# Mutating a minibinder against a Streptomyces 2TM effector protein

The target was the SMODS and SLOG-associating 2TM effector domain-containing protein from Streptomyces: MGSILDVSGELATVGATAASALVVAMAGDGWRGFRGWLGSWFGRGGESAAARQLDRLDRDRAALVAVPEDERADRAGDLSAAWAVRLQDAADEDHEAAQELLDYVKQWRSDHPEAAPQVTVVRQRAEAKGKSHVTQVGRDQTVINPGRS

The starting design was a 65-residue minibinder: SEAERRRAEERLANTPFFLSKARGSAKQLKKAIEEGDRAAIRQVLKIFKIRLDDYLEDLARVDAQ

The site combined an arginine-rich helical stretch of the target (R52, D55, R56, R59), a small hydrophobic patch (A82, V85) beside R86, and the acidic D89 and E93. Binder helix 2 ran across it as far as target K129 and G130, while helix 1 met target S48, R52, D89 and E93.

All structures and effects on binding here are computed estimates, not measurements. Each round mutated the best design so far, the incumbent, and mutations were carried forward only where stated.

## Round 1: F48Y

Binder F48, on helix 2, had no stable contact with the target. Introduced into this binder, F48Y was a predicted improvement for binding, and the variant became the incumbent. The pose shifted, but the tyrosine made no lasting contact either, so the contacts did not explain the gain.

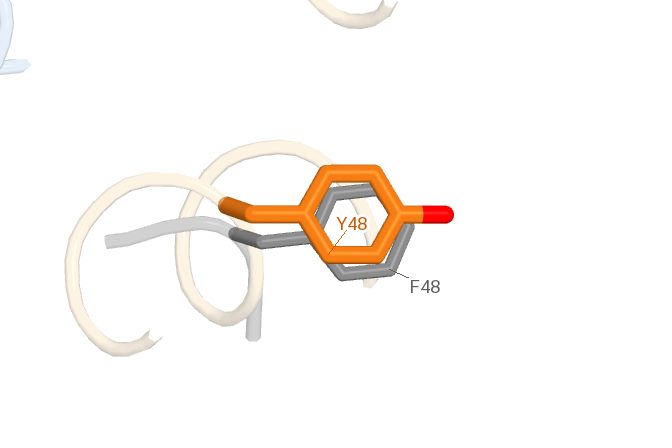
F48Y, with the old side chain gray and the new one orange; target residues, blue in close-ups, are too distant to appear here. Here and below, any dashes link polar atoms that lie close in one sampled model; only those that persist from model to model count as bonds in the text.

## Round 2: I50S

Binder I50 rested on target A82 and V85. The computed verdict on I50S was reduced binding. Serine only grazed target V85 and K131, and was probably too small and polar to cover the hydrophobic patch.

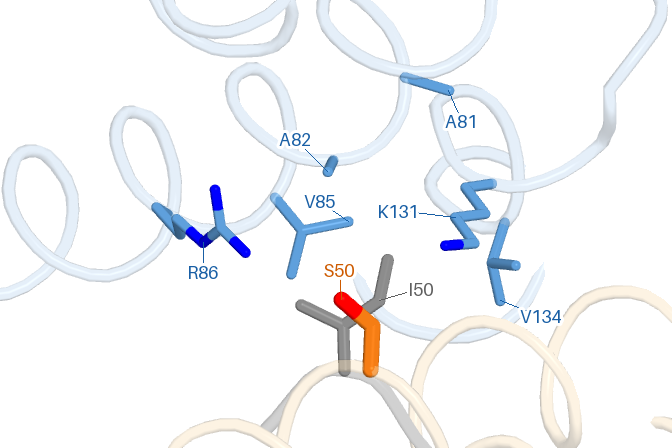
I50S with target A82, V85, R86 and K131.

## Round 3: L19E and L52R

Neither binder leucine, L19 on helix 1 or L52 on helix 2, engaged the target. The pair was flagged for a predicted affinity loss. The new residues also stayed off the target, while binder K21 switched its salt bridge from target E93 to D89. Charges in place of leucines may have disturbed packing between the binder's helices.

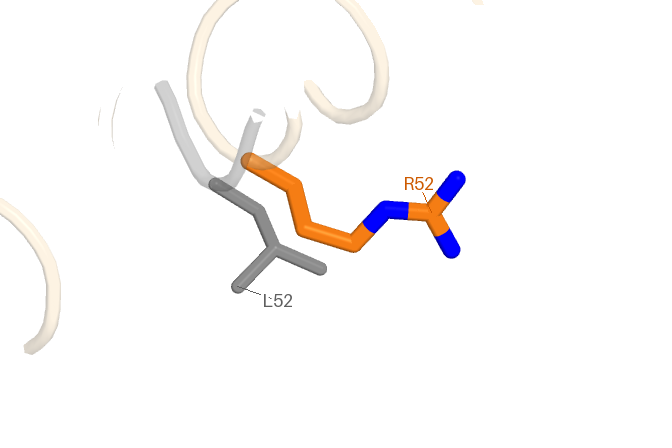
Binder L52R, with no target residue near enough to draw.

## Round 4: K31H and R51L

In the incumbent, binder K31 lay against target S149, and binder R51 formed a salt bridge with target D89. Modelled target engagement with these mutations was greatly reduced. H31 lost the contact, and L51 leaned on target V85 with no charge to offer D89. The missing salt bridge was a likely cause, though neither mutation was tested alone.

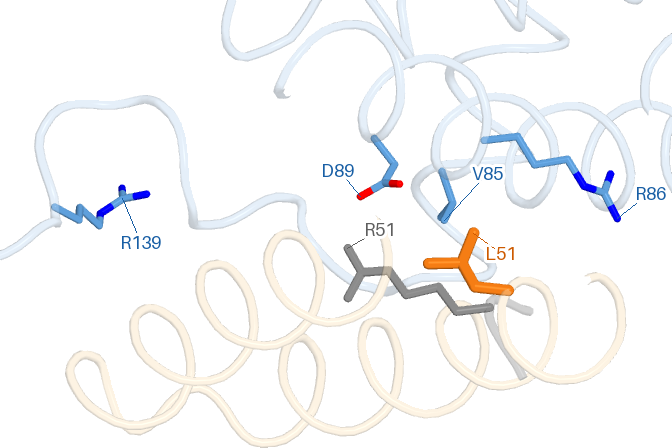
R51L with target V85, R86, D89 and R139.

## Round 5: K31R and A32G

On binder helix 1, K31 touched target S149, while A32 had no target partner. Grafting K31R and A32G onto the incumbent loosened its predicted grip. R31 did not keep the S149 contact, and glycine may have made the helix less stable.

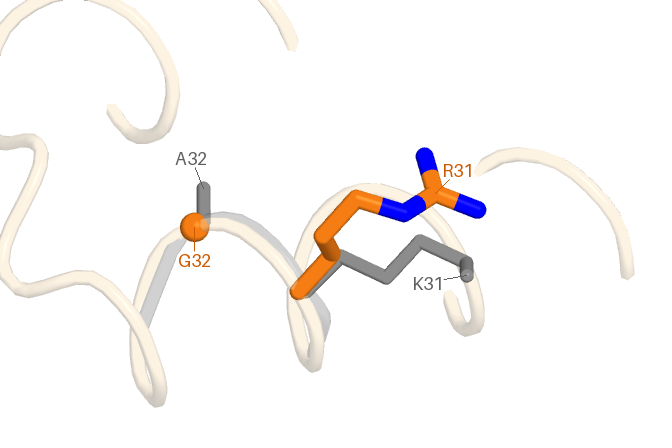
K31R and A32G, with the old binder overlaid on the new pose and no target residue in range.

## Round 6: N14Q and V44F

Binder N14 hydrogen-bonded to target R52, while binder V44 had no regular contact. Together, the mutations were a predicted setback for binding. Q14 merely brushed R52, and F44 found no partner. The longer amide may have fitted the hydrogen bond poorly, or the bulky ring may have altered the binder's packing.

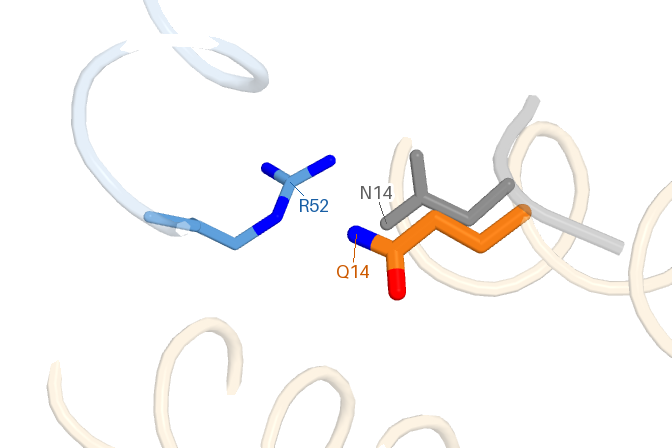
N14Q with target R52.

## Round 7: A39Y and Q43F

Early in binder helix 2, A39 was clear of the target, while Q43 sat against target G130 and hydrogen-bonded to its backbone. The verdict on the pair was weaker predicted binding. Neither ring settled on the target. Phenylalanine cannot replace the amide's hydrogen bond, which may have contributed.

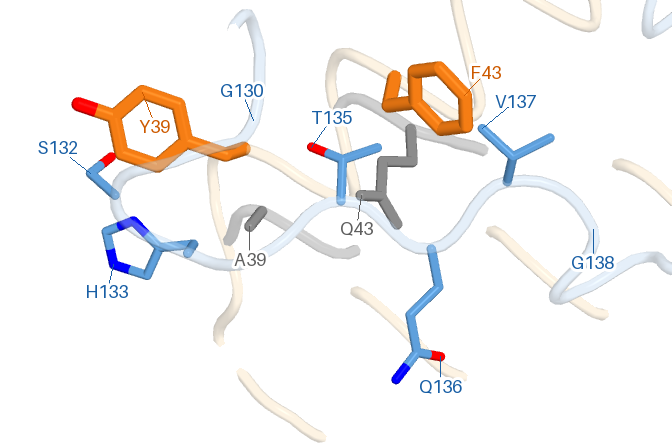
Q43F and A39Y with target G130, S132, H133 and nearby residues.

## Round 8: R51W

Binder R51, the salt-bridge partner of target D89, was mutated alone. R51W was flagged for a large predicted affinity loss. The variant could not be placed reliably on the target, so its contacts were unknown. A bulky, neutral ring presumably could not stand in for the flexible, positive arginine.

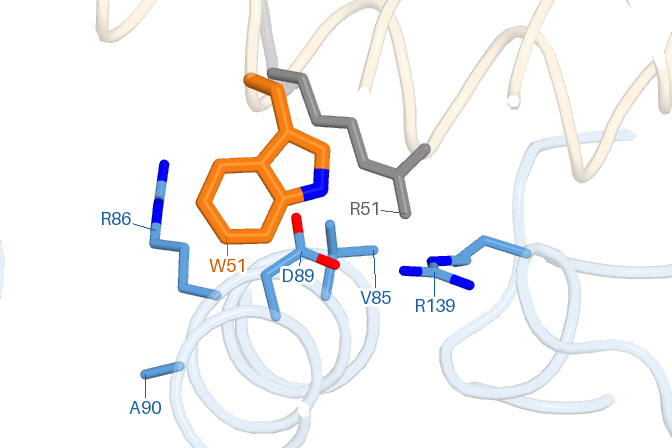
R51W overlaid on the earlier design's pose, with target V85, R86, D89 and A90.

## Round 9: K46S and R61I

Binder K46 had no persistent contact in the incumbent, while binder R61 lay along target R52 and paired with target D55. The pair's computed effect on target engagement was a steep decline. S46 gained no contact, and I61 still touched R52 but lost the D55 salt bridge, suggesting that packing alone was insufficient there.

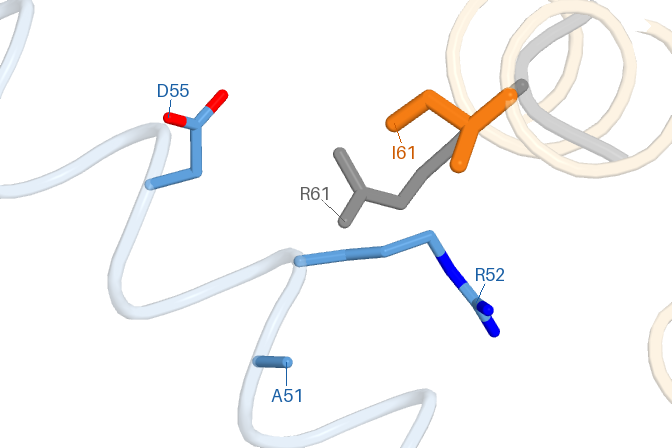
R61I with target A51, R52 and D55.

## Round 10: E57Y

Binder E57 formed salt bridges with target R56 and R59. Grafting E57Y onto the incumbent greatly loosened its modelled grip. Tyrosine hydrogen-bonded to target D55 and rested on R59, but these contacts apparently could not replace a negative charge beside the arginines.

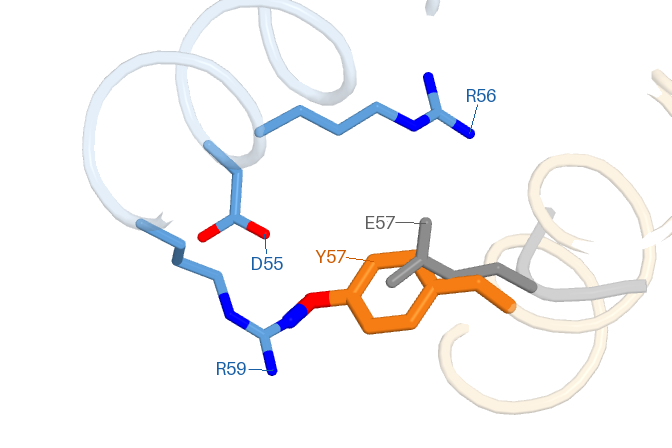
E57Y with target D55, R56 and R59.

## Round 11: Q43V and D58W

Binder Q43 hydrogen-bonded to the backbone of target G130, and binder D58 formed salt bridges with target R52 and R56. In this binder, the mutations were a major predicted setback. V43 lost its contact, W58 kept only the packing on R52, and binder N14 lost its hydrogen bond to that arginine. Polar losses at either end of helix 2 could have been responsible.

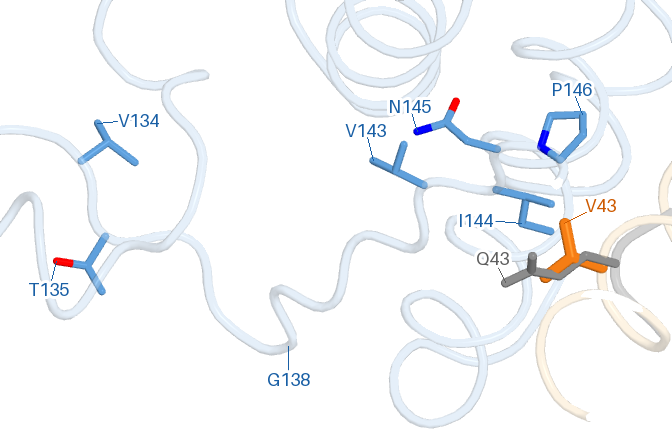
Q43V with target V134, T135, I144 and nearby residues.

## Round 12: V44L and D58E

Binder V44 had no regular target partner, while binder D58 paired with target R52 and R56. The computed verdict was sharply reduced binding. L44 added no contact and E58 kept the salt bridges, but binder N14 lost its hydrogen bond to target R52, and binder R61 its salt bridge to target D55. The longer acid may have displaced this network.

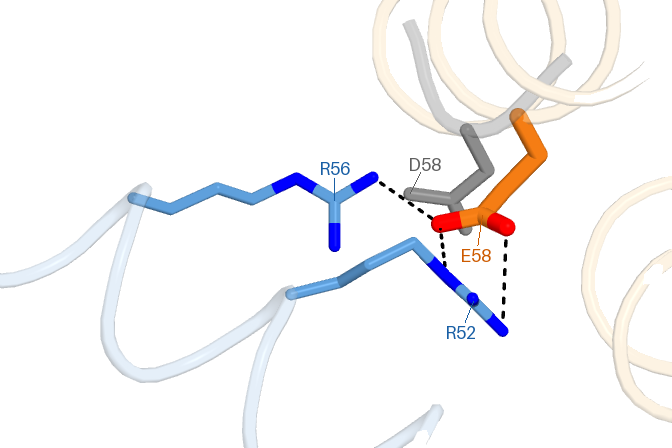
D58E with target R52 and R56.

## Round 13: V44L

Binder V44, which lacked a stable target contact, was now mutated alone. V44L was flagged for a predicted affinity loss. Leucine made no lasting contact but the pose moved, suggesting an indirect effect. The loss was smaller than in round 12, implying that D58E had added harm there despite keeping the charge.

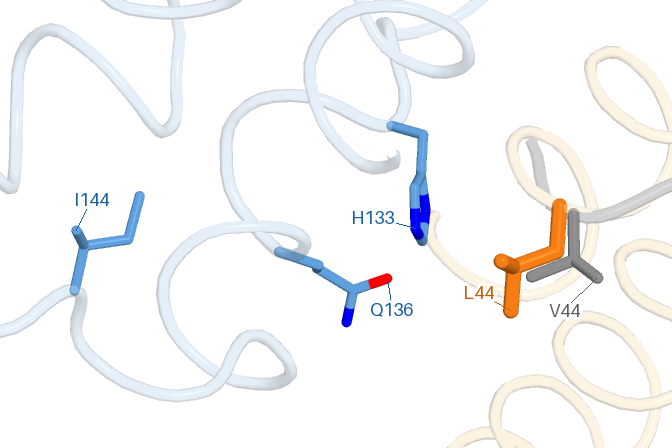
V44L with target H133, Q136 and I144.

## Round 14: I50V and R51H

Binder I50 covered target A82 and V85, and binder R51 paired with target D89. Predicted target engagement fell far below the incumbent's. V50 kept the patch and also touched target R86, while H51 lay against V85 and D89 and hydrogen-bonded to the latter. Mostly neutral histidine was probably a poor substitute for arginine, although I50V may have shared the blame.

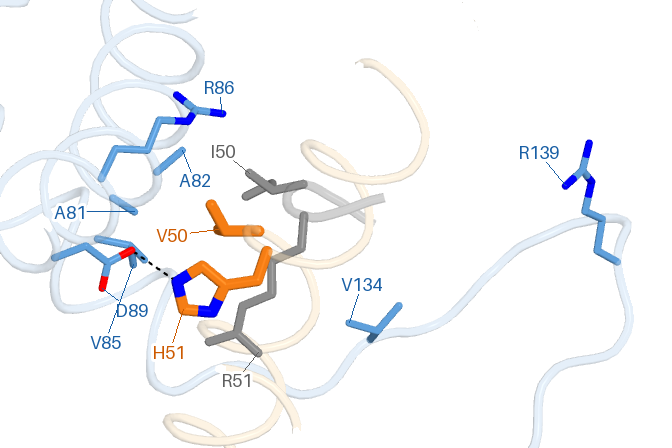
I50V and R51H with target A82, V85, R86 and D89.

## Round 15: A39P and E57S

Binder A39 had no target partner, whereas binder E57 paired with target R56 and R59. Adding these mutations to the incumbent weakened its expected hold. P39 made no contact, and the short, neutral S57 scarcely reached the arginines. The lost charge was a plausible cause, as with E57Y, though proline might also have disturbed the helix.

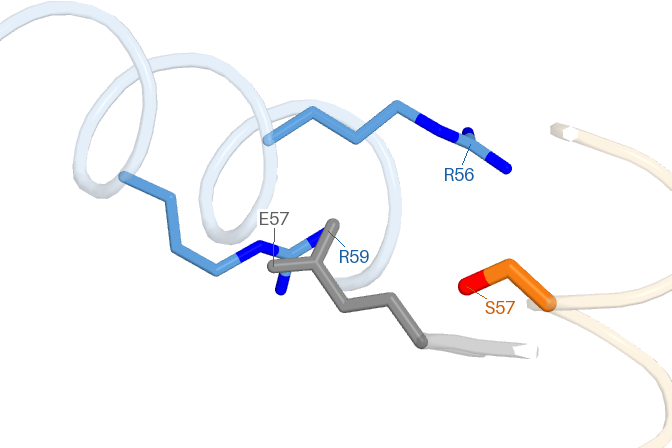
E57S with target R56 and R59.

## Round 16: F18Y and V62I

Neither F18 on binder helix 1 nor V62 near the end of helix 2 touched the target consistently. Introduced together, the mutations were a predicted improvement, and this variant became the incumbent. Y18 grazed target R56, I62 settled against target R52, and binder R61 added packing on target D55. The slightly larger side chains probably filled out the rim of the charged cluster, though neither could be credited alone.

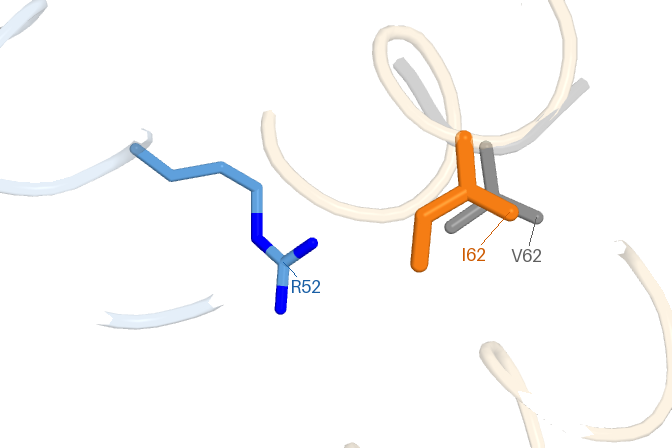
V62I with target R52.

## Round 17: L19E and E57D

Binder L19 was off the interface, and binder E57 bridged target R56 and R59. The verdict on the pair was far weaker predicted binding. No dependable pose emerged. Aspartate may have been too short for the arginines, or L19E, also present in round 3, may have unsettled the fold.

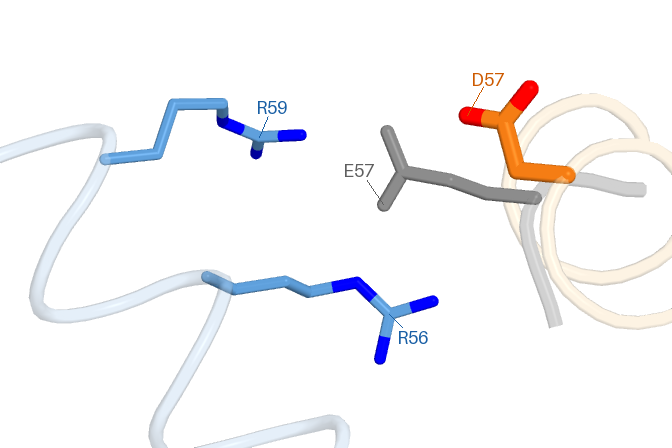
E57D overlaid on the earlier design's pose, with target R56 and R59.

## Round 18: K49P and R61W

Binder K49 had no target partner, while binder R61 rested on target R52 and D55, forming a salt bridge with D55. The pair was flagged for a large predicted affinity loss. P49 made no contact, and W61 retained only R52. Both the lost salt bridge and a proline in the middle of helix 2 were plausible causes.

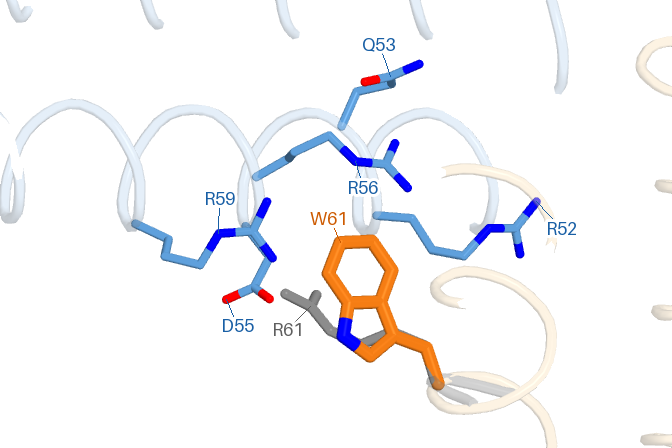
R61W with target R52, D55, R56 and R59, with the old binder overlaid on the new pose.

## The final design: F18Y, F48Y and V62I

The best design came from round 16. It had a confidently modelled interface and was predicted to bind better than the start.

Its sequence was: SEAERRRAEERLANTPFYLSKARGSAKQLKKAIEEGDRAAIRQVLKIYKIRLDDYLEDLARIDAQ

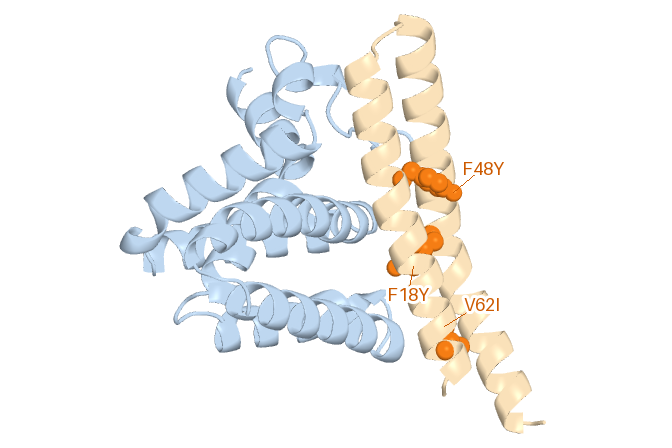
The final complex, with the target pale blue, the binder pale orange and side chains that differ from the start as orange spheres.

## What this target wants from a binder

The predictions favored matched charges along binder helix 2: acids at 54, 57 and 58 facing target R52, R56, R59 and R86, and arginines at 51 and 61 facing target D89 and D55, respectively. Single mutations supported R51 and E57, while the evidence for D58 and R61 came from paired mutations, and D54 was never varied. Length appeared to matter too, favoring aspartate at 58 and, less certainly, glutamate at 57.

The predictions also favored a hydrophobic side chain such as isoleucine at binder position 50, over target A82 and V85. Binder N14 and Q43 seemed worth keeping, and the untested E10, F17, K21 and I47 supplied further contacts. Predicted gains came from modest enlargements at positions with no previous stable contact: tyrosine at 48, and tyrosine at 18 together with isoleucine at 62.

The predictions argued against trading salt bridges for neutral or bulky side chains, and against a small polar residue on the hydrophobic patch. Positions away from the target also called for care: V44L lowered predicted binding, as did pairs that introduced proline or glycine into a helix or replaced leucines with charges.